Biochemist: The target is the PH domain of mouse Ras-specific guanine nucleotide-releasing factor RalGPS2: AVTIQGVLRRKTLLKEGKKPTVASWTKYWAALCGTQLFYYAAKSLKATERKHFKSTSNKNVSVVGWMVMMADDPEHPDLFLLTDSEKGNSYKFQAGSRMNAMLWFKHLSAACQ

The starting design is a 64-residue minibinder: MSEFERLYEEFKRMYRENVSLEEMERKFDALLEEEAKSDSPEIEQAFIEVVDLFIKYKFRKQSQ

Here is the predicted structure of the unmutated complex.
Amino acid sequence: AVTIQGVLRRKTLLKEGKKPTVASWTKYWAALCGTQLFYYAAKSLKATERKHFKSTSNKNVSVVGWMVMMADDPEHPDLFLLTDSEKGNSYKFQAGSRMNAMLWFKHLSAACQ
Amino acid sequence: MSEFERLYEEFKRMYRENVSLEEMERKFDALLEEEAKSDSPEIEQAFIEVVDLFIKYKFRKQSQ
Repeated sequence: AVTIQGVLRRKTLLKEGKKPTVASWTKYWAALCGTQLFYYAAKSLKATERKHFKSTSNKNVSVVGWMVMMADDPEHPDLFLLTDSEKGNSYKFQAGSRMNAMLWFKHLSAACQ
Repeated sequence: MSEFERLYEEFKRMYRENVSLEEMERKFDALLEEEAKSDSPEIEQAFIEVVDLFIKYKFRKQSQ
């Protein structure tokens, strides 16, 4: 069963230990089910952005062993961080409100263990 | 009846009829596009169920 879902905006901070060439916020409908995090992005994004994103076919990742942290940024209270230290991938997420960010943090903390 | 609502009823029918995952993915994509175009809280809330059902459907098909 899906534990938590909704709109998240994601920005890649590190990919395999390196800052990515393009670091922009991308809007997803995200769903956490067990230890699997699913991402869905509408094709109605700009044509250039659509070329960089597959359609909504199966995009998911296991978060087991990852670390989640509240960003503790007073100017942006809805941010949390999600890190896969094993692969060196790190992401910043905007949840739209502090309450939503805290809910994602809670459920992701459980799923990461 | 809105376009989202029409697609949602079709999605539920296709779920009951156990159509291929490929067919189901196409319908899901159409629902996602309609949700993305809408500012309606009712459509957003209904889309929560669509996602719940789609993920269940994927697990069901993987077990077959």

How does it sit on the target?

Structural biologist: Its second and third helices lie against target strands and neighbouring loops. Binder F28, L32 and F54 gather around target Y40, while binder E35, E44, F47, I48 and V51 surround target W29. Binder E33 reaches the target loop from A42 to S44. All structures and binding changes here are computed, not measured.

Biochemist: Each trial starts from the best design so far, the parent sequence. Would F28Y, L32M and V51A together be considered an affinity-maturing change?

Structural biologist: No, they are predicted to erode affinity severely. In the parent, F28 touches target Y40, L32 covers target Y40, A41 and A42, and V51 meets target Q5 and W29. The variant has no reliable placement, and the loss cannot be assigned to any one mutation.

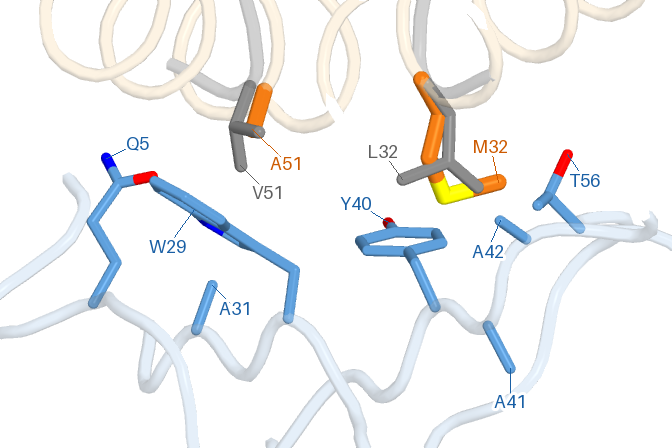
L32M and V51A overlaid on the parent pose near target W29 and Y40, with old side chains gray, new ones orange and target residues blue. The close-ups each come from a single predicted structure, whose polar contacts are dashed; only those that persist from model to model count as bonds in the text.

Biochemist: If the parent sequence acquires V51T, which direction would binding move?

Structural biologist: Downward, the prediction says. Threonine keeps this helix 3 position against target Q5 but exchanges packing on target W29 for a hydrogen bond. Binder E25 also gains a hydrogen bond to target S57. In this background, the new bonds may not repay the cost of burying a hydroxyl.

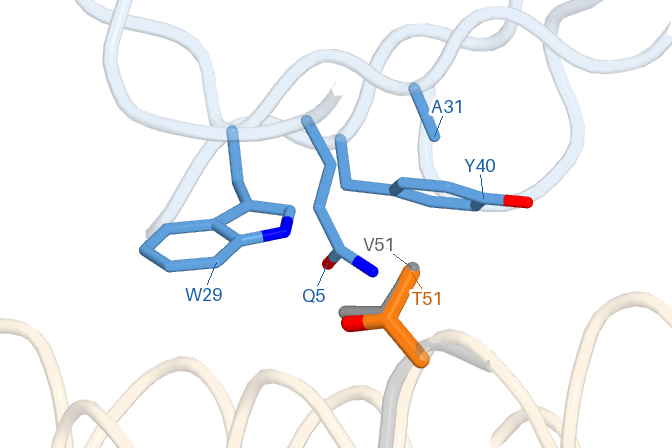
V51T beside target Q5, W29, A31 and Y40.

Biochemist: Is the F28L variant likely to gain or lose affinity?

Structural biologist: It is expected to lose a great deal. F28, on helix 2, rests against target Y40, and with leucine no dependable pose emerges. Leucine is still hydrophobic, so the size or flat face of the ring probably matters.

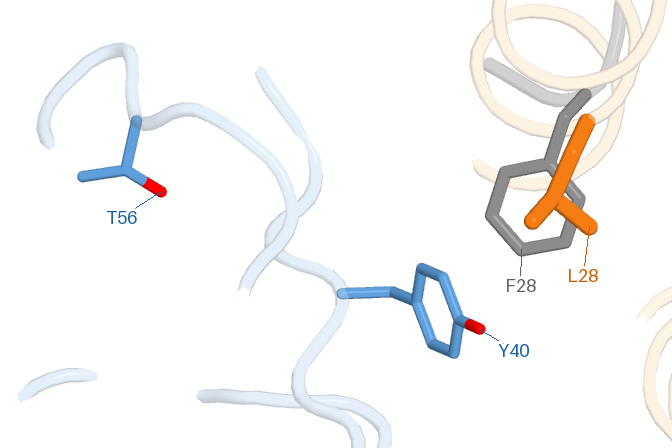
F28L with target Y40 and T56.

Biochemist: Does combining D29Q, E33D and D52E do anything to binding at all?

Structural biologist: Yes, it sharply weakens predicted binding. The parent's D29 hydrogen-bonds to target T56, E33 to target K43 and S44, and D52 to target Q5. The variant sits differently, with Q29 at target M69 and M70, E52 on target L14, and D33 bonded to the backbone of target D72, close to its like charge.

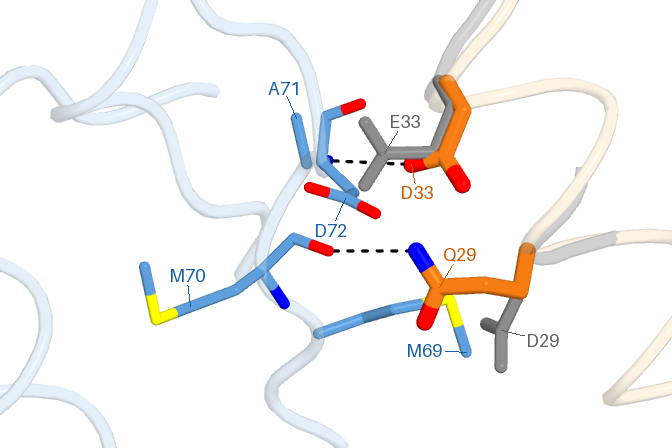
E33D and D29Q near target M69, M70 and D72, with the old binder laid onto the new pose.

Biochemist: Would D29Q, V51T and I55V be worth keeping as a set?

Structural biologist: No, modelled binding declines steeply. The original residues touch target T56, Q5 and W29, with I55 lying on target C33 and F38. The variant cannot be placed with confidence. V51T already hurts alone, but the share of the other mutations is unresolved.

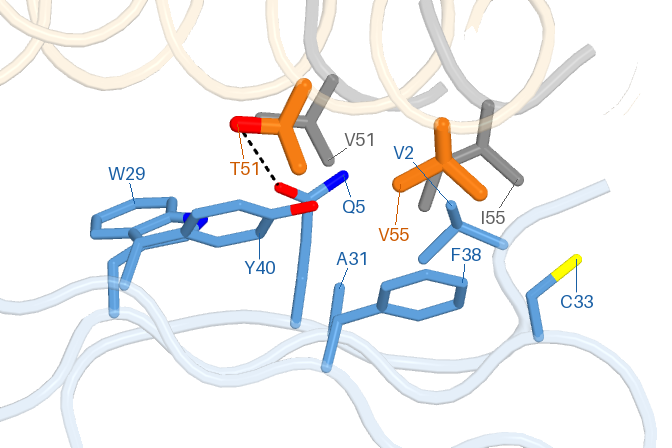
I55V and V51T among target Q5, W29, C33 and F38.

Biochemist: How does D52A affect the thermodynamic favourability of binding?

Structural biologist: It is predicted to go far down. Alanine cannot make the hydrogen bond from D52, on helix 3, to target Q5, and no convincing pose remains. That suggests this polar contact helps position the helix.

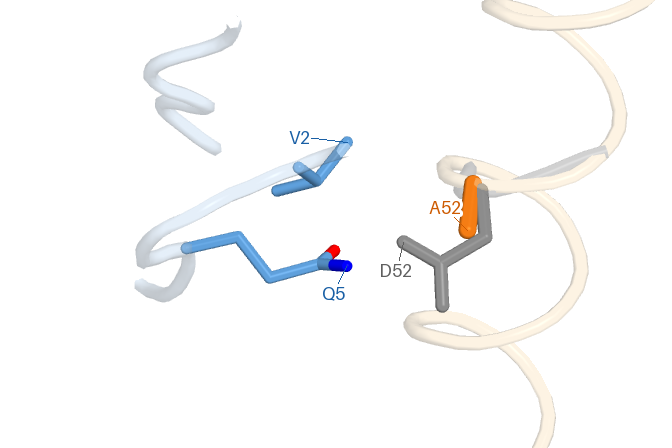
D52A overlaid on the parent pose near target V2 and Q5.

Biochemist: Would E35L, I48H and V51Q mature affinity?

Structural biologist: No, computed affinity erodes badly. All the replaced residues lie against target W29, and I48 and V51 also meet target Q5. Disturbing the surroundings of that indole ring is a plausible cause, though the variant's placement is too uncertain to tell.

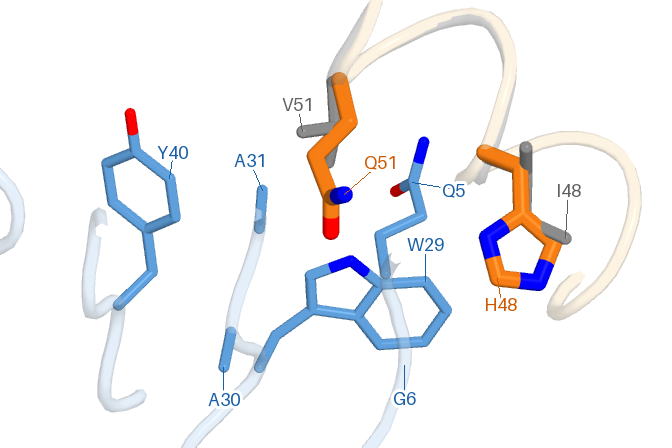
V51Q and I48H overlaid on the parent pose near target Q5 and W29.

Biochemist: Suppose the parent acquires L32F, F47Y and I48V. Which way does binding move?

Structural biologist: Far downward, by prediction. L32 grows bulkier where it meets target Y40, A41 and A42, while F47 gains a hydroxyl and I48 shrinks, both beside target W29. These look like modest changes, yet together they leave no trustworthy pose.

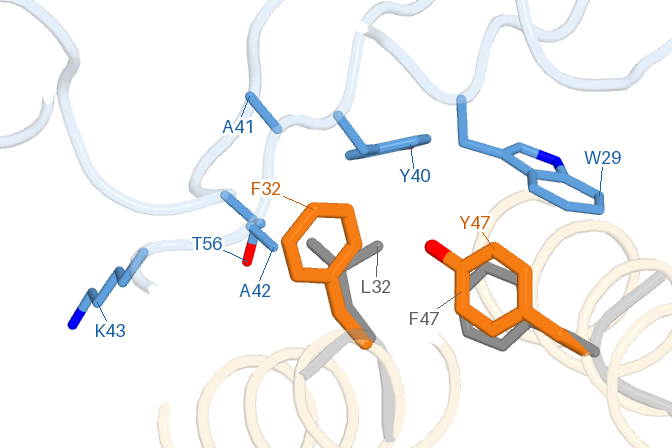
L32F and F47Y overlaid on the parent pose near target W29, Y40 and A42.

Biochemist: Should F47I gain or lose affinity?

Structural biologist: A heavy loss is predicted. F47, on helix 3, contacts target W29, and the isoleucine variant has no settled placement. A shorter, branched side chain may be unable to reproduce the contact between aromatic rings.

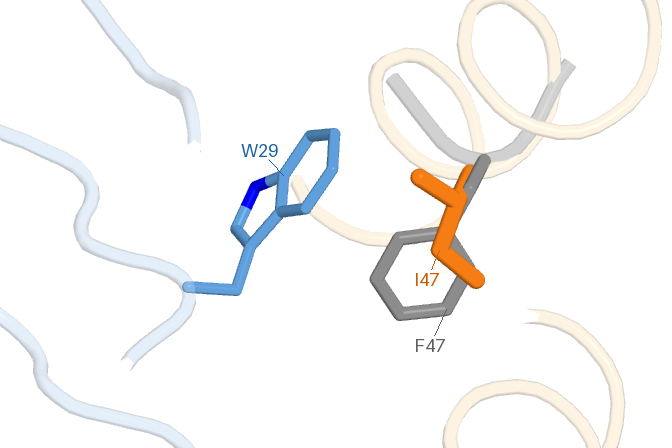
F47I overlaid on the parent pose beside target W29.

Biochemist: Do E44N, F54Y and K58E do anything to binding?

Structural biologist: Yes, they greatly weaken it in the prediction. In the parent, E44 leans on target W29 and F54 on target Y40, while K58 only grazes target F38, Y40 and N58. Without a reliable new pose, the contacts don't explain which mutation matters.

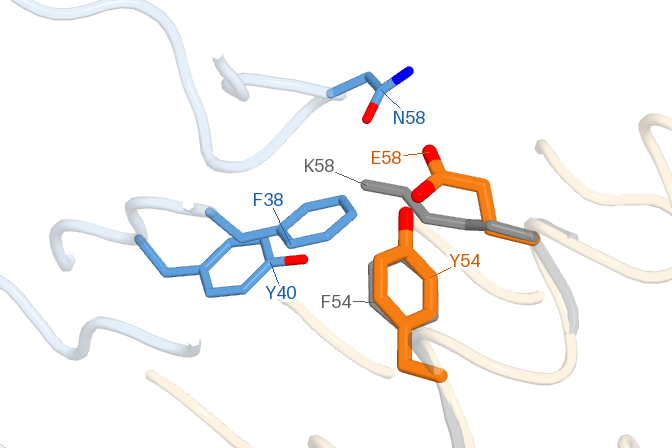
K58E and F54Y overlaid on the parent pose near target F38, Y40 and N58.

Biochemist: If D29L were adopted, would it be worth keeping?

Structural biologist: No, expected binding falls sharply. D29, on helix 2, touches and hydrogen-bonds to target T56, whereas the leucine variant finds no clear pose. I infer that this position needs a side chain capable of hydrogen bonding.

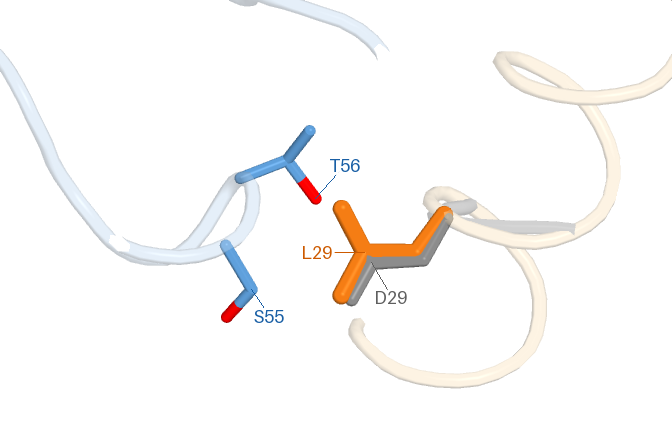
D29L overlaid on the parent pose near target S55 and T56.

Biochemist: How is the favourability of binding affected by I48R?

Structural biologist: It is predicted to go up, so I48R joins the parent sequence. Arginine retains the packing against target Q5 and W29 and the bond from its own backbone to Q5, then adds a hydrogen bond to that residue's backbone. Its long hydrocarbon stem probably substitutes for isoleucine while its tip supplies the bond. Binder E33 loses some packing on target S44.

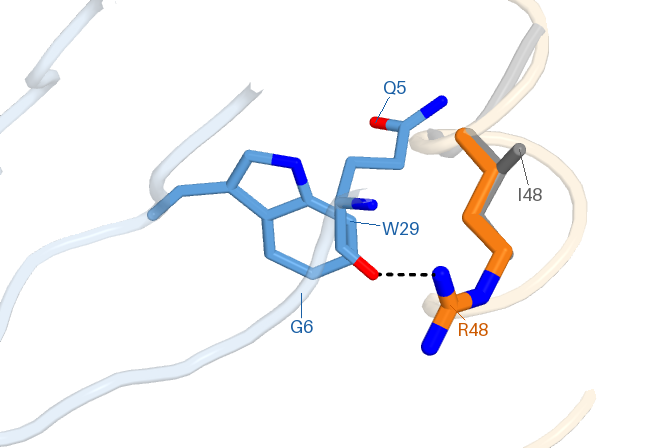
I48R with target Q5, G6 and W29.

Biochemist: On that parent, would D29Q, E33D and V51T count as affinity-maturing?

Structural biologist: Yes, predicted affinity matures, and all are carried forward. D29 bonds to target S57 in this parent; Q29 instead bonds to target N58 and the A41 backbone, and lies against target K43. The shorter D33 keeps its hold on target K43 but gives up A42 and S44. T51 hydrogen-bonds to target W29, and binder I55 picks up target V2.

Each mutation also appears in a losing trial, and V51T loses alone. Their value apparently depends on R48 or on one another, so none earns individual credit.

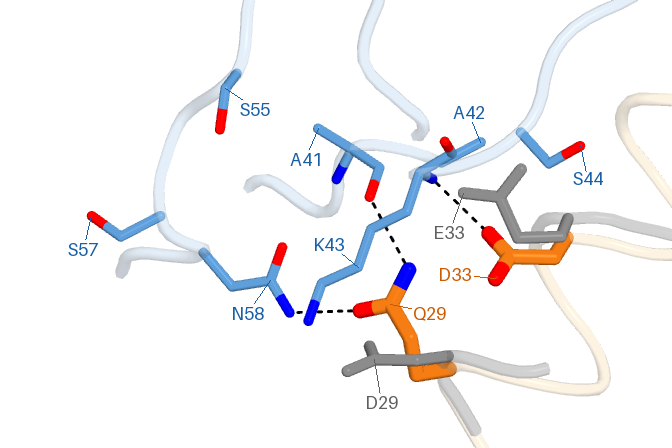
E33D and D29Q near target A41, K43, S44 and N58.

Biochemist: If this new parent acquires I55A, where does binding go?

Structural biologist: Steeply downward, as modelled. I55, on helix 3, spans target V2, C33 and F38, whereas alanine only brushes V2 and C33. Binder E25 gains contact with target Y40, but that seemingly cannot offset leaving a hydrophobic patch uncovered.

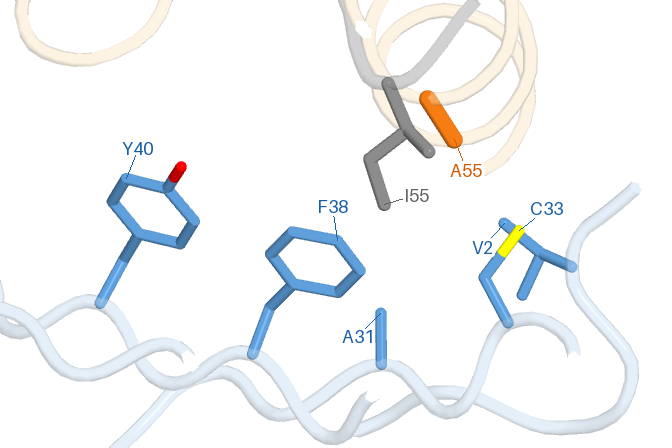
I55A facing target V2, C33 and F38.

Biochemist: Is a variant with S40D, D52E and I55V likely to gain or lose affinity?

Structural biologist: Likely neither; predicted affinity holds, and the parent stays. Binder position 40, in a loop, makes no lasting contact either way. E52 trades the hydrogen bond to target Q5 for packing on target V2, and V55 keeps target V2 and C33 but loses F38. Both retain more contact than alanine could, which may explain the tolerance.

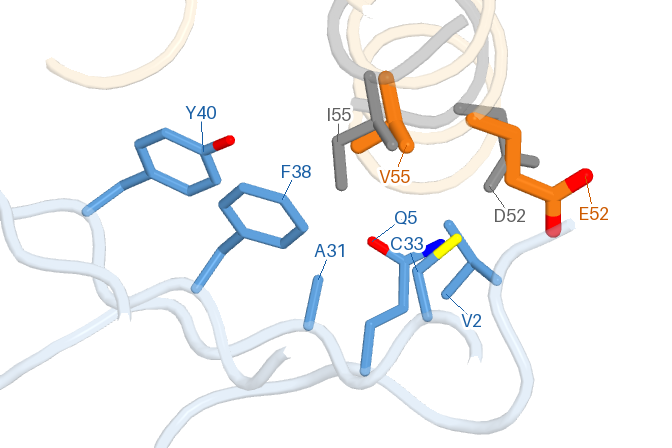
I55V and D52E near target V2, Q5, C33 and F38.

Biochemist: Does D33K do anything to binding?

Structural biologist: Yes, it is predicted to weaken it greatly. D33 bonds to the backbone of target K43, while lysine rests on target L45 instead. Binder Q29 also loses target A41 and K43. A carboxylate can accept a hydrogen bond from a backbone amide and lysine cannot; positive charge may also be unwelcome beside this loop's lysines.

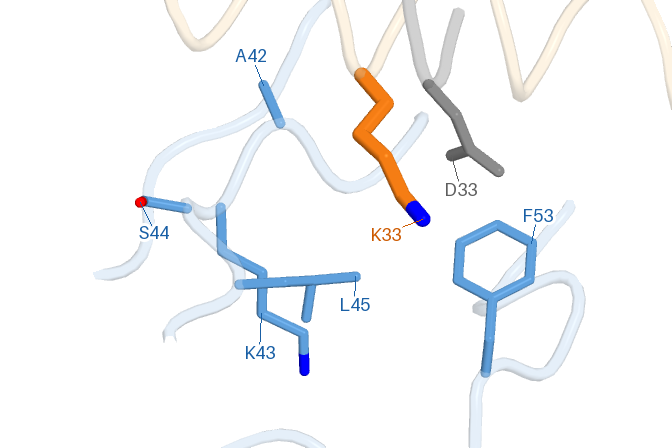
D33K by target K43, S44 and L45.

Biochemist: Would E34L, I55V and K58Q be worth adopting?

Structural biologist: No, computed binding declines a long way. Binder position 34 stays off the target, V55 retains target V2, C33 and F38, and Q58 keeps target F38 while adding a hydrogen bond to Y40. However, the pose shifts and binder E44 leaves target W29. The local contacts alone don't explain so large a loss.

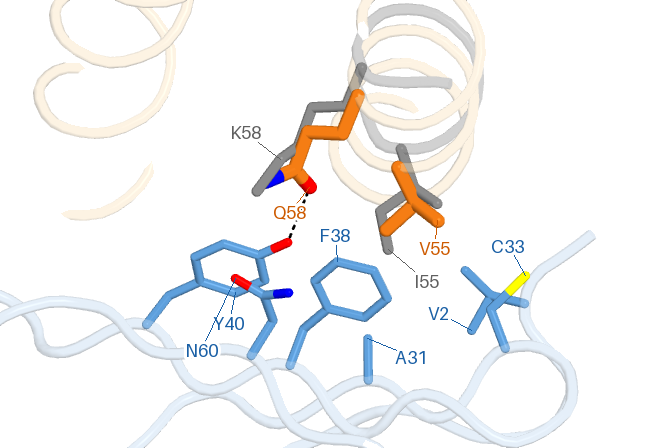
I55V and K58Q near target C33, F38 and Y40.

Biochemist: What does Q29I do to the favourability of binding?

Structural biologist: It drops sharply in the prediction. Isoleucine settles against target Y40, giving up glutamine's bonds to target A41 and N58 and its contact with K43. Binder L32 gains target W29. As with D29L, a hydrophobic side chain seems a poor substitute for hydrogen bonds here.

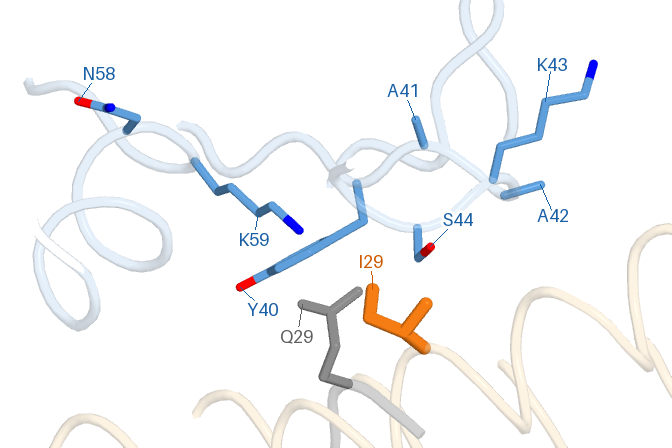
Q29I among target Y40, A41, K43 and N58.

Biochemist: Would D33Q, E44M and K58S be an affinity-maturing combination?

Structural biologist: No, they strongly erode predicted affinity. Q33 loses target K43 and only skims T48. M44 still touches target W29, but S58 lets go of target F38, and binder I55 loses target V2. The lost loop contact recalls D33K, although this trial does not isolate it.

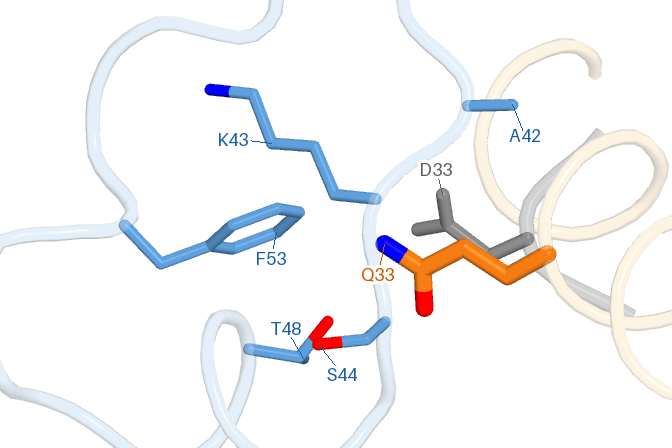
D33Q near target K43, S44 and T48.

Biochemist: Which design comes out best overall?

Structural biologist: The one carrying D29Q, E33D, I48R and V51T. Its predicted binding is far better than the starting design's, and its confidently modelled interface includes a salt bridge from binder D39 to target K46.

Its sequence is: MSEFERLYEEFKRMYRENVSLEEMERKFQALLDEEAKSDSPEIEQAFREVTDLFIKYKFRKQSQ

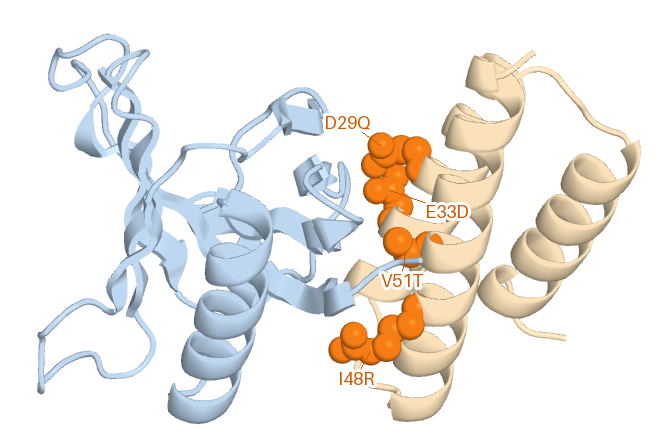
The whole final complex, with the target pale blue, the binder pale orange and side chains that differ from the start as orange spheres.

Biochemist: So what does this target want from a binder?

Structural biologist: The predictions favor a hydrophobic centre with well-placed hydrogen bonds around it. Binder F28 and F47 are best left aromatic against target Y40 and W29, supported by binder L32 and F54, which are only varied in combinations. Position 55 needs enough hydrophobic bulk for target V2, C33 and F38. Isoleucine serves, valine is tolerated in one combination, and alanine appears too small.

Around that centre, they favor arginine at binder position 48 to reach the target Q5 backbone, a hydrogen-bonding side chain at 29, an acid at 33 for the target K43 loop, and an acid over alanine at 52. Threonine at 51 is favored only as part of the set with Q29, D33 and R48. They argue against aliphatic replacements at 28, 29 or 47, lysine at 33, and assuming that an added hydrogen bond is enough to improve a design.